Side-chain changes in a minibinder against a TIGR04376 family protein

The target is a TIGR04376 family protein from Acaryochloridaceae.

Target sequence: MNVFDDVSRFLEKQLEEFLRAHPHLELQVLADNIREQEVKTMKLLTDLQAEEKRQQDAILATANEIQRWHERVKKAERAGRQDLATAAKEREASLLSQGNQQWGQMEVTKTRLQQTQALLEKIQIRQKEVKEKIKQTPRKPQPNPSSKQPSDPSKGWYKRISLSDPDPLEEQFKNWERDAEFEELKRNMGR

Starting minibinder sequence: MSPKHRRILERIEEKFSRRIERILDNGGLSQEEKRRLVDEAFGQFPYDLVQLARQIERDERAQ

Modelled complex:
Amino acid sequence: MNVFDDVSRFLEKQLEEFLRAHPHLELQVLADNIREQEVKTMKLLTDLQAEEKRQQDAILATANEIQRWHERVKKAERAGRQDLATAAKEREASLLSQGNQQWGQMEVTKTRLQQTQALLEKIQIRQKEVKEKIKQTPRKPQPNPSSKQPSDPSKGWYKRISLSDPDPLEEQFKNWERDAEFEELKRNMGR
Amino acid sequence: MSPKHRRILERIEEKFSRRIERILDNGGLSQEEKRRLVDEAFGQFPYDLVQLARQIERDERAQ
């Protein structure tokens, strides 16, 4: 079971529990948190795309060096300078090894891109689902005909949840997502 | 490495270098096409080396 499947299952469970406990108030907070996850994932995707392009350019530069040294091998051999030809062949072989290492690093980046693209798609699906549930949920409770509150006026102070207030469950989820993303990055970078 | 296996390695390296030369000298290829074909060449090179390594092992066991 991969990290993306675990994240998807976790998000679904959090939405169900959130709606059960505080359906009319906490949906907007959940939607804001999902939007934040989307922004972070899009930034990572952009950074990975830039890294892949830099890796492609580096590989092409290595290929150009291989071509240049291959021409030197041929030139030295035609001139009867076997000492120079041997040295150029060694440089060419070193460049082949370098290019293979660069190619392997780029393949890791491509895998991270694919995984990040898949995560973004799942986040956007969840975002759409939450948006639809917000449309189906009244913005405020209907007033009951008996508007009689308990004789506890101090309860007015707890009726509002600020979007800036920490939600312990949200903090757990943010930590888990950050840890999962970090572990994926470490695996790809430390191969 | 035996002289036989060294010659095979040199042929593999020469084949790879000629493939790179043909890709880069082809004026009919866009820069993106050159990148793709260079990537394919580097992806193939390890396979050719593995085949040589297996040949070396077979020859050493037969001695």

All structures and binding effects described here come from computation, not measurement.

Our calculations indicate that L24K strongly disfavors complex formation relative to the starting design, which is the initial running best. Leu24, in the binder's first helix, rests against target Ala63, Asn64 and Gln67, whereas the lysine variant cannot be placed reliably on the target. A charged group is probably hard to accommodate among these uncharged neighbors.

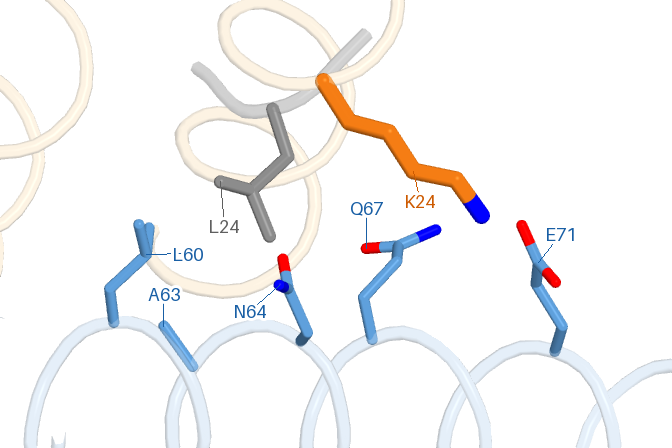
L24K beside target Ala63, Asn64 and Gln67, with the old side chain in gray, the new one in orange and target residues in blue. These views use one predicted model apiece and draw its polar contacts as dashes; the discussion ignores those that don't recur across predictions.

When E13L/I20V is modeled, the complex is greatly destabilized. In the running best, Glu13 and Ile20 of the first helix contact target Leu96 and Ala63, respectively. One change removes a charge and the other shortens a nonpolar side chain, but the variant has no well-defined binding mode, and their effects cannot be separated.

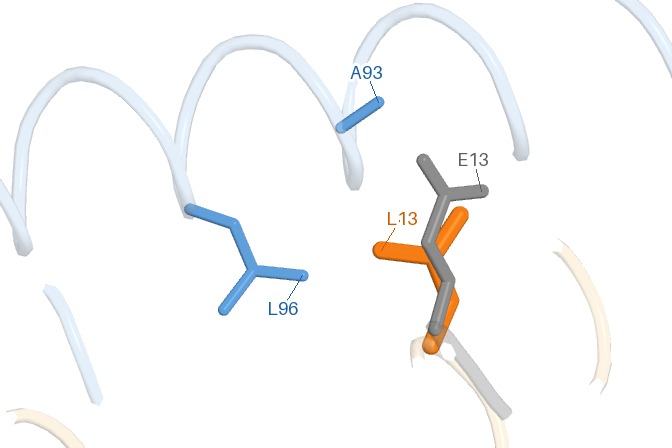
E13L with target Ala93 and Leu96.

Against the target, the F45M form is predicted to perform worse than the running best. Phe45, in the binder's second helix, lies against target Leu96, which the methionine only grazes. The slimmer, more flexible side chain appears to cover this leucine less well in this setting.

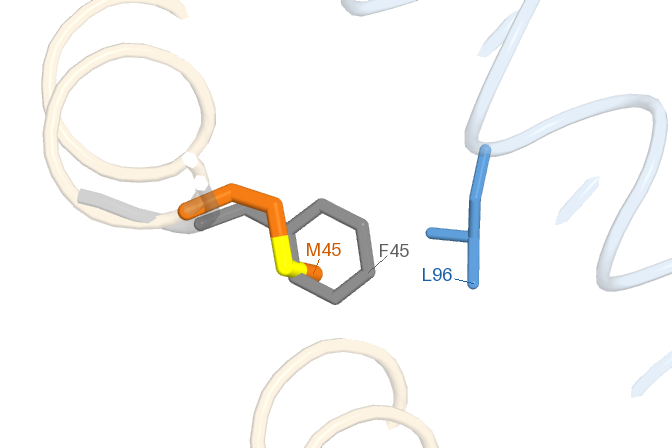
F45M next to target Leu96.

The E13F variant's predicted affinity for the target decreases sharply. Binder Glu13 contacts target Leu96, seemingly a good partner for an aromatic ring, yet no dependable complex emerges. Together with E13L/I20V, this suggests that the position suits a polar side chain, although the contacts do not show why.

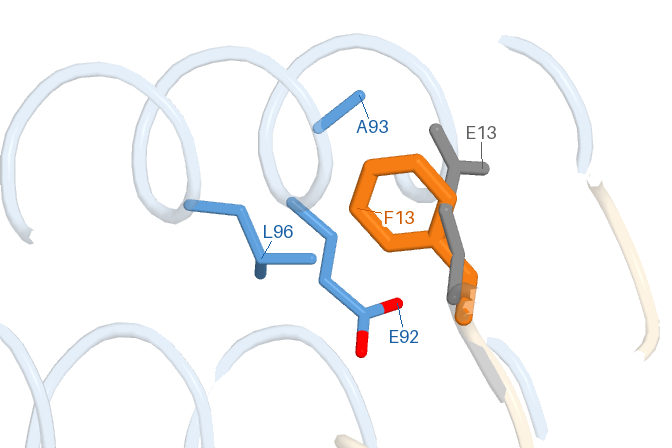
E13F overlaid on the earlier design's pose, with target Glu92, Ala93 and Leu96.

Carrying V38F/F45E, the binder is severely impaired in predicted binding. Val38 and Phe45 of the second helix ordinarily meet target Ala63 and Leu96, respectively, but the variant's placement is uncertain. A large ring may crowd the alanine, and a carboxylate is a poor partner for leucine; either or both could be responsible.

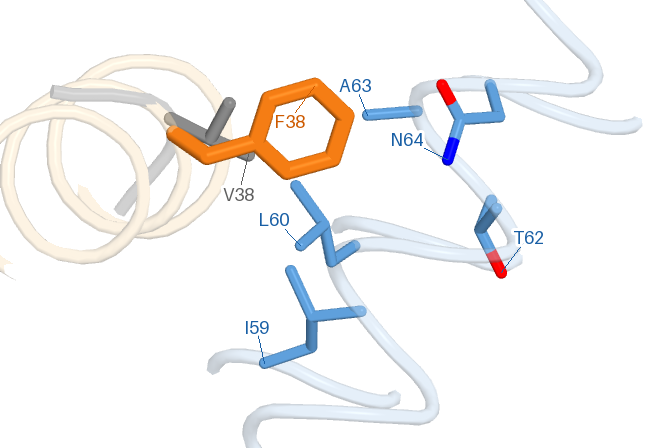
V38F superimposed on the earlier design's pose, near target Ile59, Leu60 and Ala63.

Our calculations indicate that L24Y/F42Y strongly disfavors complex formation. Binder Leu24 contacts target Ala63, Asn64 and Gln67, while Phe42 of the second helix sits among target Ile59, Ile66, Gly99 and Trp103. The variant yields no trustworthy arrangement. A hydroxyl could be costly in the nonpolar surroundings of position 42, but this pair does not isolate it.

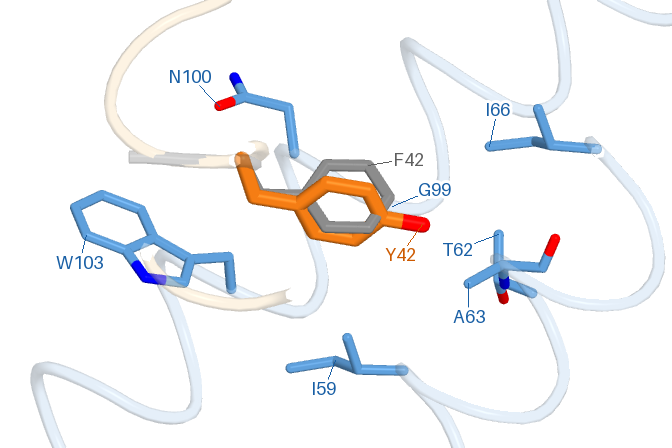
F42Y laid onto the earlier design's pose, among target Ile59, Ile66, Gly99 and Trp103.

When S17T is modeled, the complex is markedly destabilized. Ser17, in the first helix, lies against target His70 and hydrogen-bonds to target Glu92. Threonine retains the hydroxyl, yet the binder no longer docks convincingly. Its extra methyl group may not fit, or may turn the hydroxyl away from its partner.

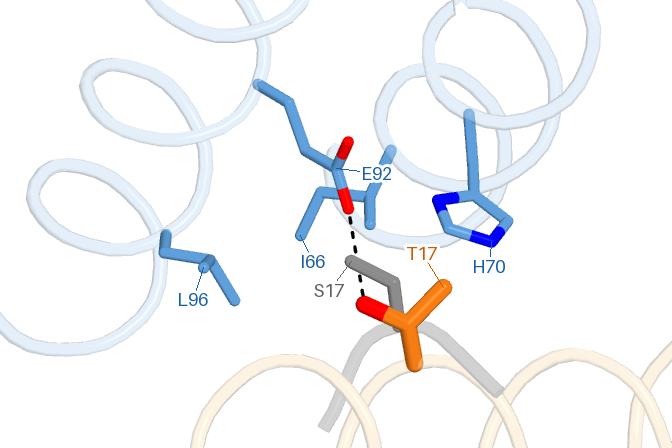
S17T with target Ile66, His70, Glu92 and Leu96.

Against the target, the D39I form is predicted to perform better than the running best. Asp39, in the second helix, contacts only target Met106. Isoleucine keeps that contact, reaches target Gln56 and Ile59, and forms a backbone hydrogen bond to target Trp103; binder Arg35 also settles against target Gln56. A hydrocarbon side chain probably suits this largely nonpolar patch better than a carboxylate, which is costly to shield from water. D39I is carried forward.

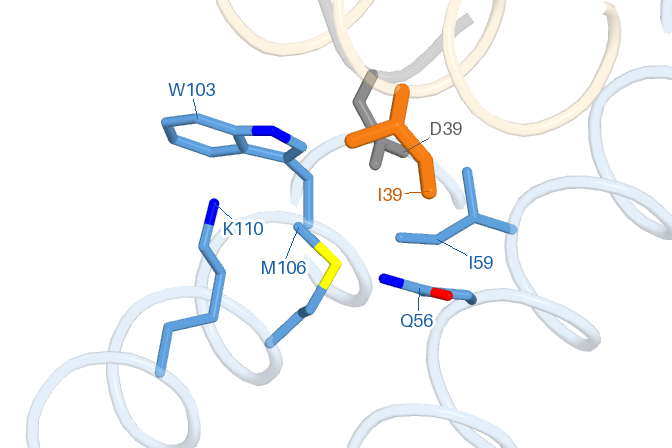
D39I among target Gln56, Ile59, Trp103 and Met106.

The G43Y variant's computed affinity falls far below that of the new running best. Gly43, in the second helix, only brushes target Trp103, and with tyrosine the binding mode becomes uncertain. The absence of a side chain may be what leaves room for the tryptophan.

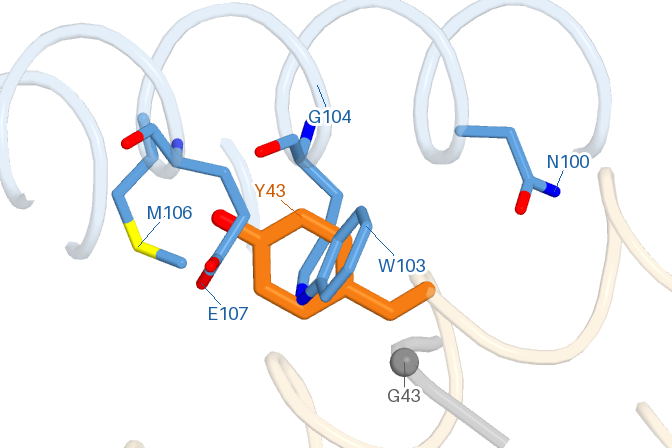
G43Y overlaid on the earlier design's pose, with target Asn100, Trp103 and Glu107.

Carrying G43L, the binder is greatly impaired in modeled binding. Leucine is smaller than tyrosine and favors helices, but placing it where glycine skirts target Trp103 also gives no reliable complex. This is consistent with a lack of space at binder position 43.

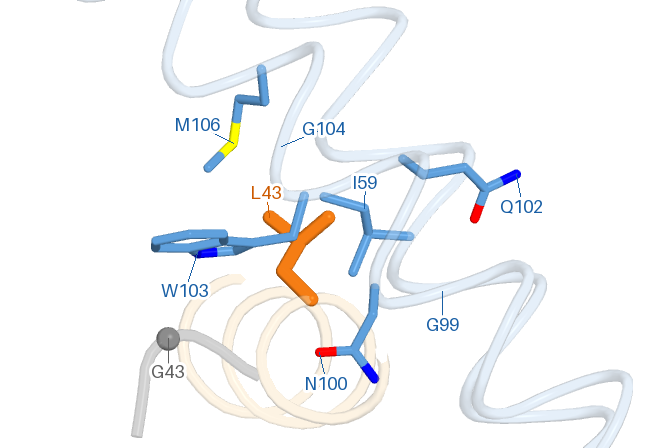
G43L laid onto the earlier design's pose, near target Gly99, Asn100 and Trp103.

Our calculations indicate that I20F/G43M strongly disfavors complex formation. Both changes add bulk to the binder, where Ile20 meets target Ala63 and where Gly43 approaches target Trp103, and no clear docking results. The earlier variants at position 43 make the methionine suspect, although the phenylalanine may contribute too.

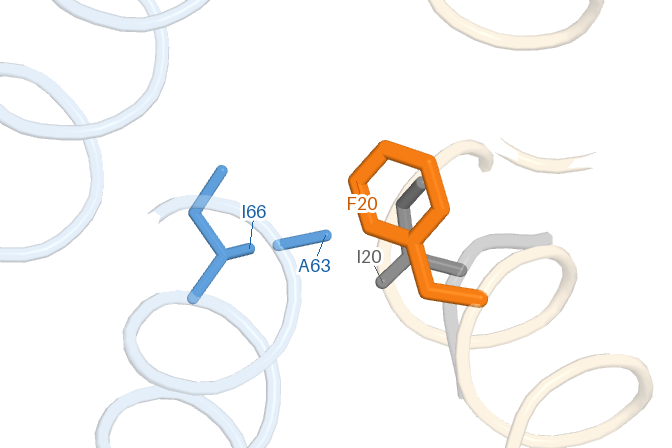
I20F with target Ala63 and Ile66.

When I20V is modeled alone, the complex is destabilized. Valine still touches target Ala63, so the contacts do not explain the loss. The shorter side chain may fill space less completely, either at the interface or within the binder.

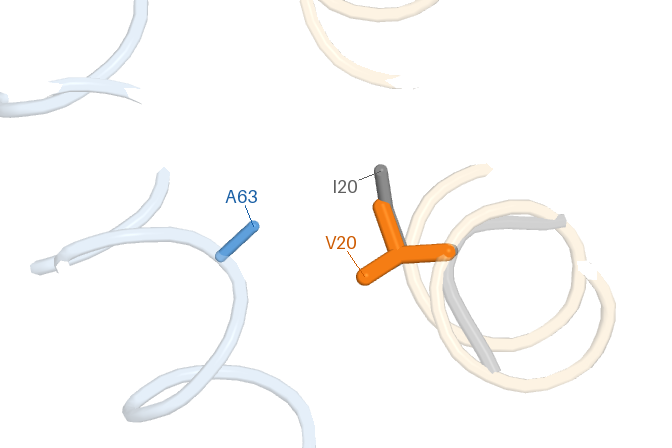
I20V next to target Ala63.

Against the target, the F42P form is predicted to perform far worse than the running best. Binder Phe42 here contacts target Ile59, Gly99 and Trp103, whereas the proline variant finds no settled position. Besides removing the aromatic ring, proline lacks the backbone amide hydrogen used in helical hydrogen bonding and probably distorts the second helix.

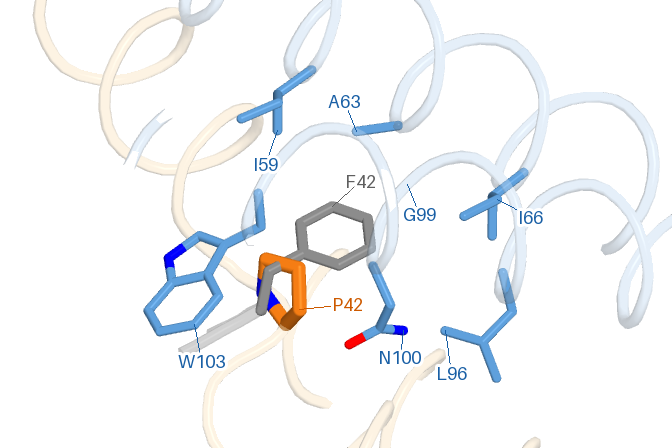
F42P superimposed on the earlier design's pose, with target Ile59, Gly99 and Trp103.

The R35K/F45M variant's predicted affinity for the target increases. Like Arg35, Lys35 in the second helix forms a salt bridge with target Asp57, touches target Gln56 and lies near the like charge of target Lys53, but it also reaches target Leu60. Binder Met45 now maintains the contact with target Leu96. F45M alone is unfavorable in the starting design, which hints at a benefit from lysine, but the background differs and neither change can be credited separately. Both are carried forward with D39I.

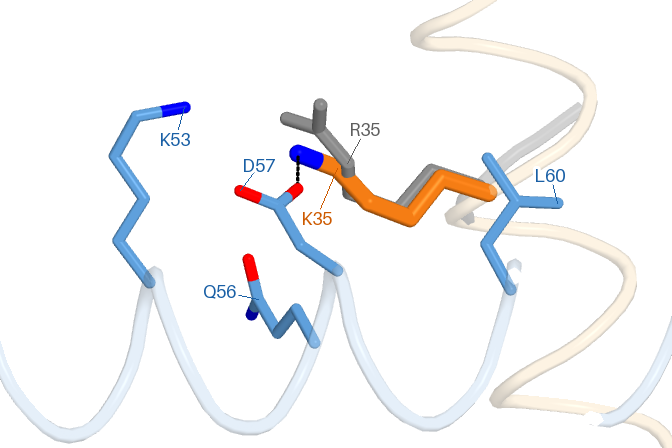
R35K with target Lys53, Gln56, Asp57 and Leu60.

Carrying P46N, the binder is improved in predicted binding relative to the running best. Pro46, in the second helix, has no consistent target partner. Asparagine hydrogen-bonds to target Asn100 and lies against target Trp103, and binder Phe16 gains a contact with target Ile66. The amide plausibly suits this polar edge of the site, and removing proline may also relax the helix. P46N joins the running best.

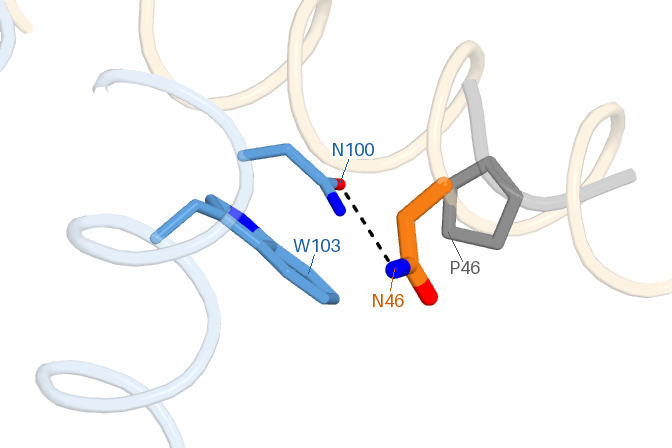
P46N beside target Asn100 and Trp103.

Our calculations indicate that K35I/F42H strongly disfavors complex formation. Isoleucine cannot reproduce the salt bridge from binder Lys35 to target Asp57, and histidine puts a polar ring where binder Phe42 meets target Ile59, Ile66, Gly99 and Trp103. Either could account for the loss, and the modeled complex is too uncertain to distinguish them.

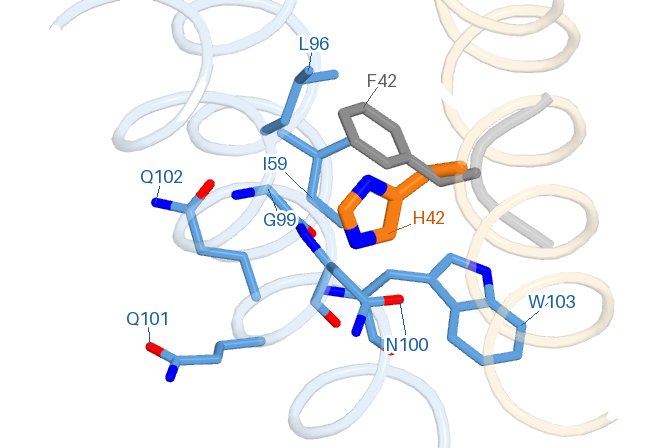
F42H overlaid on the earlier design's pose, near target Ile59, Gly99 and Trp103.

When F42S is modeled, the stability of the complex is essentially unaffected. Serine retains contact with target Trp103 but gives up target Ile59, Ile66 and Gly99. Elsewhere, binder Phe16 loses target Ile66, while binder Leu49 gains target Asn100. The contacts do not readily explain this tolerance, but the ring appears dispensable in this background. The change is not kept.

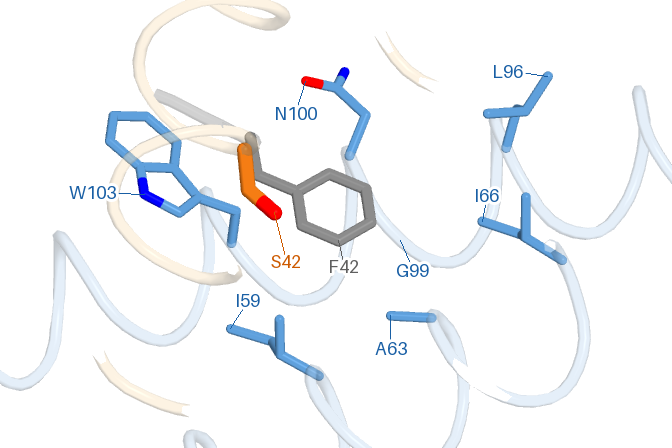
F42S among target Ile59, Ile66, Gly99 and Trp103.

Against the target, the L24Y form is predicted to perform on a par with the running best. Tyrosine preserves the leucine's contacts with target Asn64 and Gln67 and hydrogen-bonds to the side chain and backbone of that asparagine. Binder Lys34 and Leu49 gain contacts with target Leu60 and Asn100, respectively, while binder Ile39 loses target Ile59, so gains and losses may cancel. The result points toward F42Y as the liability in L24Y/F42Y, although the backgrounds differ. Leu24 is retained.

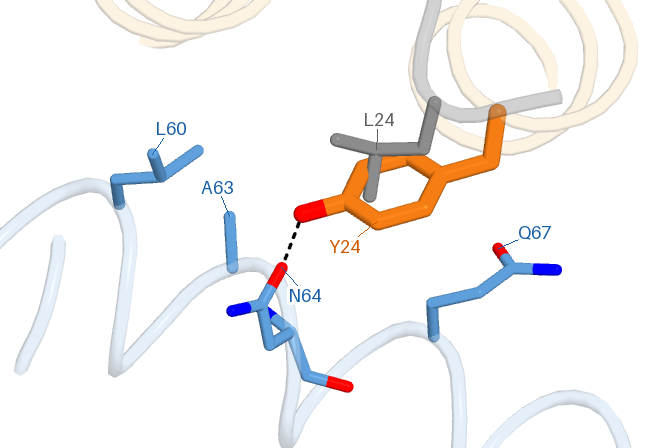
L24Y with target Leu60, Ala63, Asn64 and Gln67.

The best design overall carries R35K/D39I/F45M/P46N. It is predicted to bind far better than the starting design, and its interface is modeled with confidence.

Final sequence: MSPKHRRILERIEEKFSRRIERILDNGGLSQEEKKRLVIEAFGQMNYDLVQLARQIERDERAQ

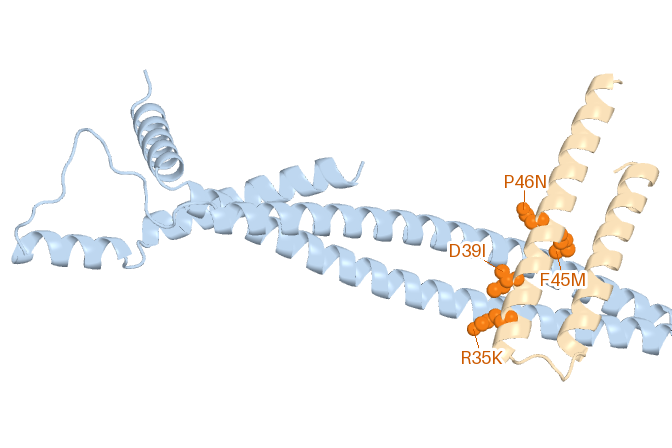
The whole final complex, with the target in pale blue, the binder in pale orange and the side chains changed by R35K/D39I/F45M/P46N as orange spheres.

The predictions favor a binder whose second helix combines nonpolar contacts with polar partners at either end. Position 39 does better with isoleucine than aspartate against target Ile59 and Met106, and position 46 does better with asparagine than proline beside target Asn100 and Trp103. A positive side chain at 35 pairs with target Asp57, and valine at 38 meets target Leu60 and Ala63. A nonpolar residue at 45 covers target Leu96, with methionine favored only in a design that also has Lys35 and Ile39. Binder Phe42 lies among target Ile59, Ile66 and Trp103, though serine serves about as well in the final background.

On the binder's first helix, the predictions favor keeping Glu13 beside target Leu96, the small Ser17 at target His70 and Glu92, isoleucine rather than valine at 20, and leucine or tyrosine at 24. Binder Phe16 against target Ile66 and Leu96, the Glu21 salt bridge to target Lys74 and the Asp25 hydrogen bond to target Gln67 complete the modeled interface, but these positions are not varied. The clearest things to avoid in the binder are bulk in place of Gly43, proline at 42, threonine at 17, lysine at 24 and phenylalanine at 13. Polar rings at 42, leucine at 13, phenylalanine at 20 or 38, isoleucine at 35 and glutamate at 45 are also suspect, although they are disfavored only as members of pairs.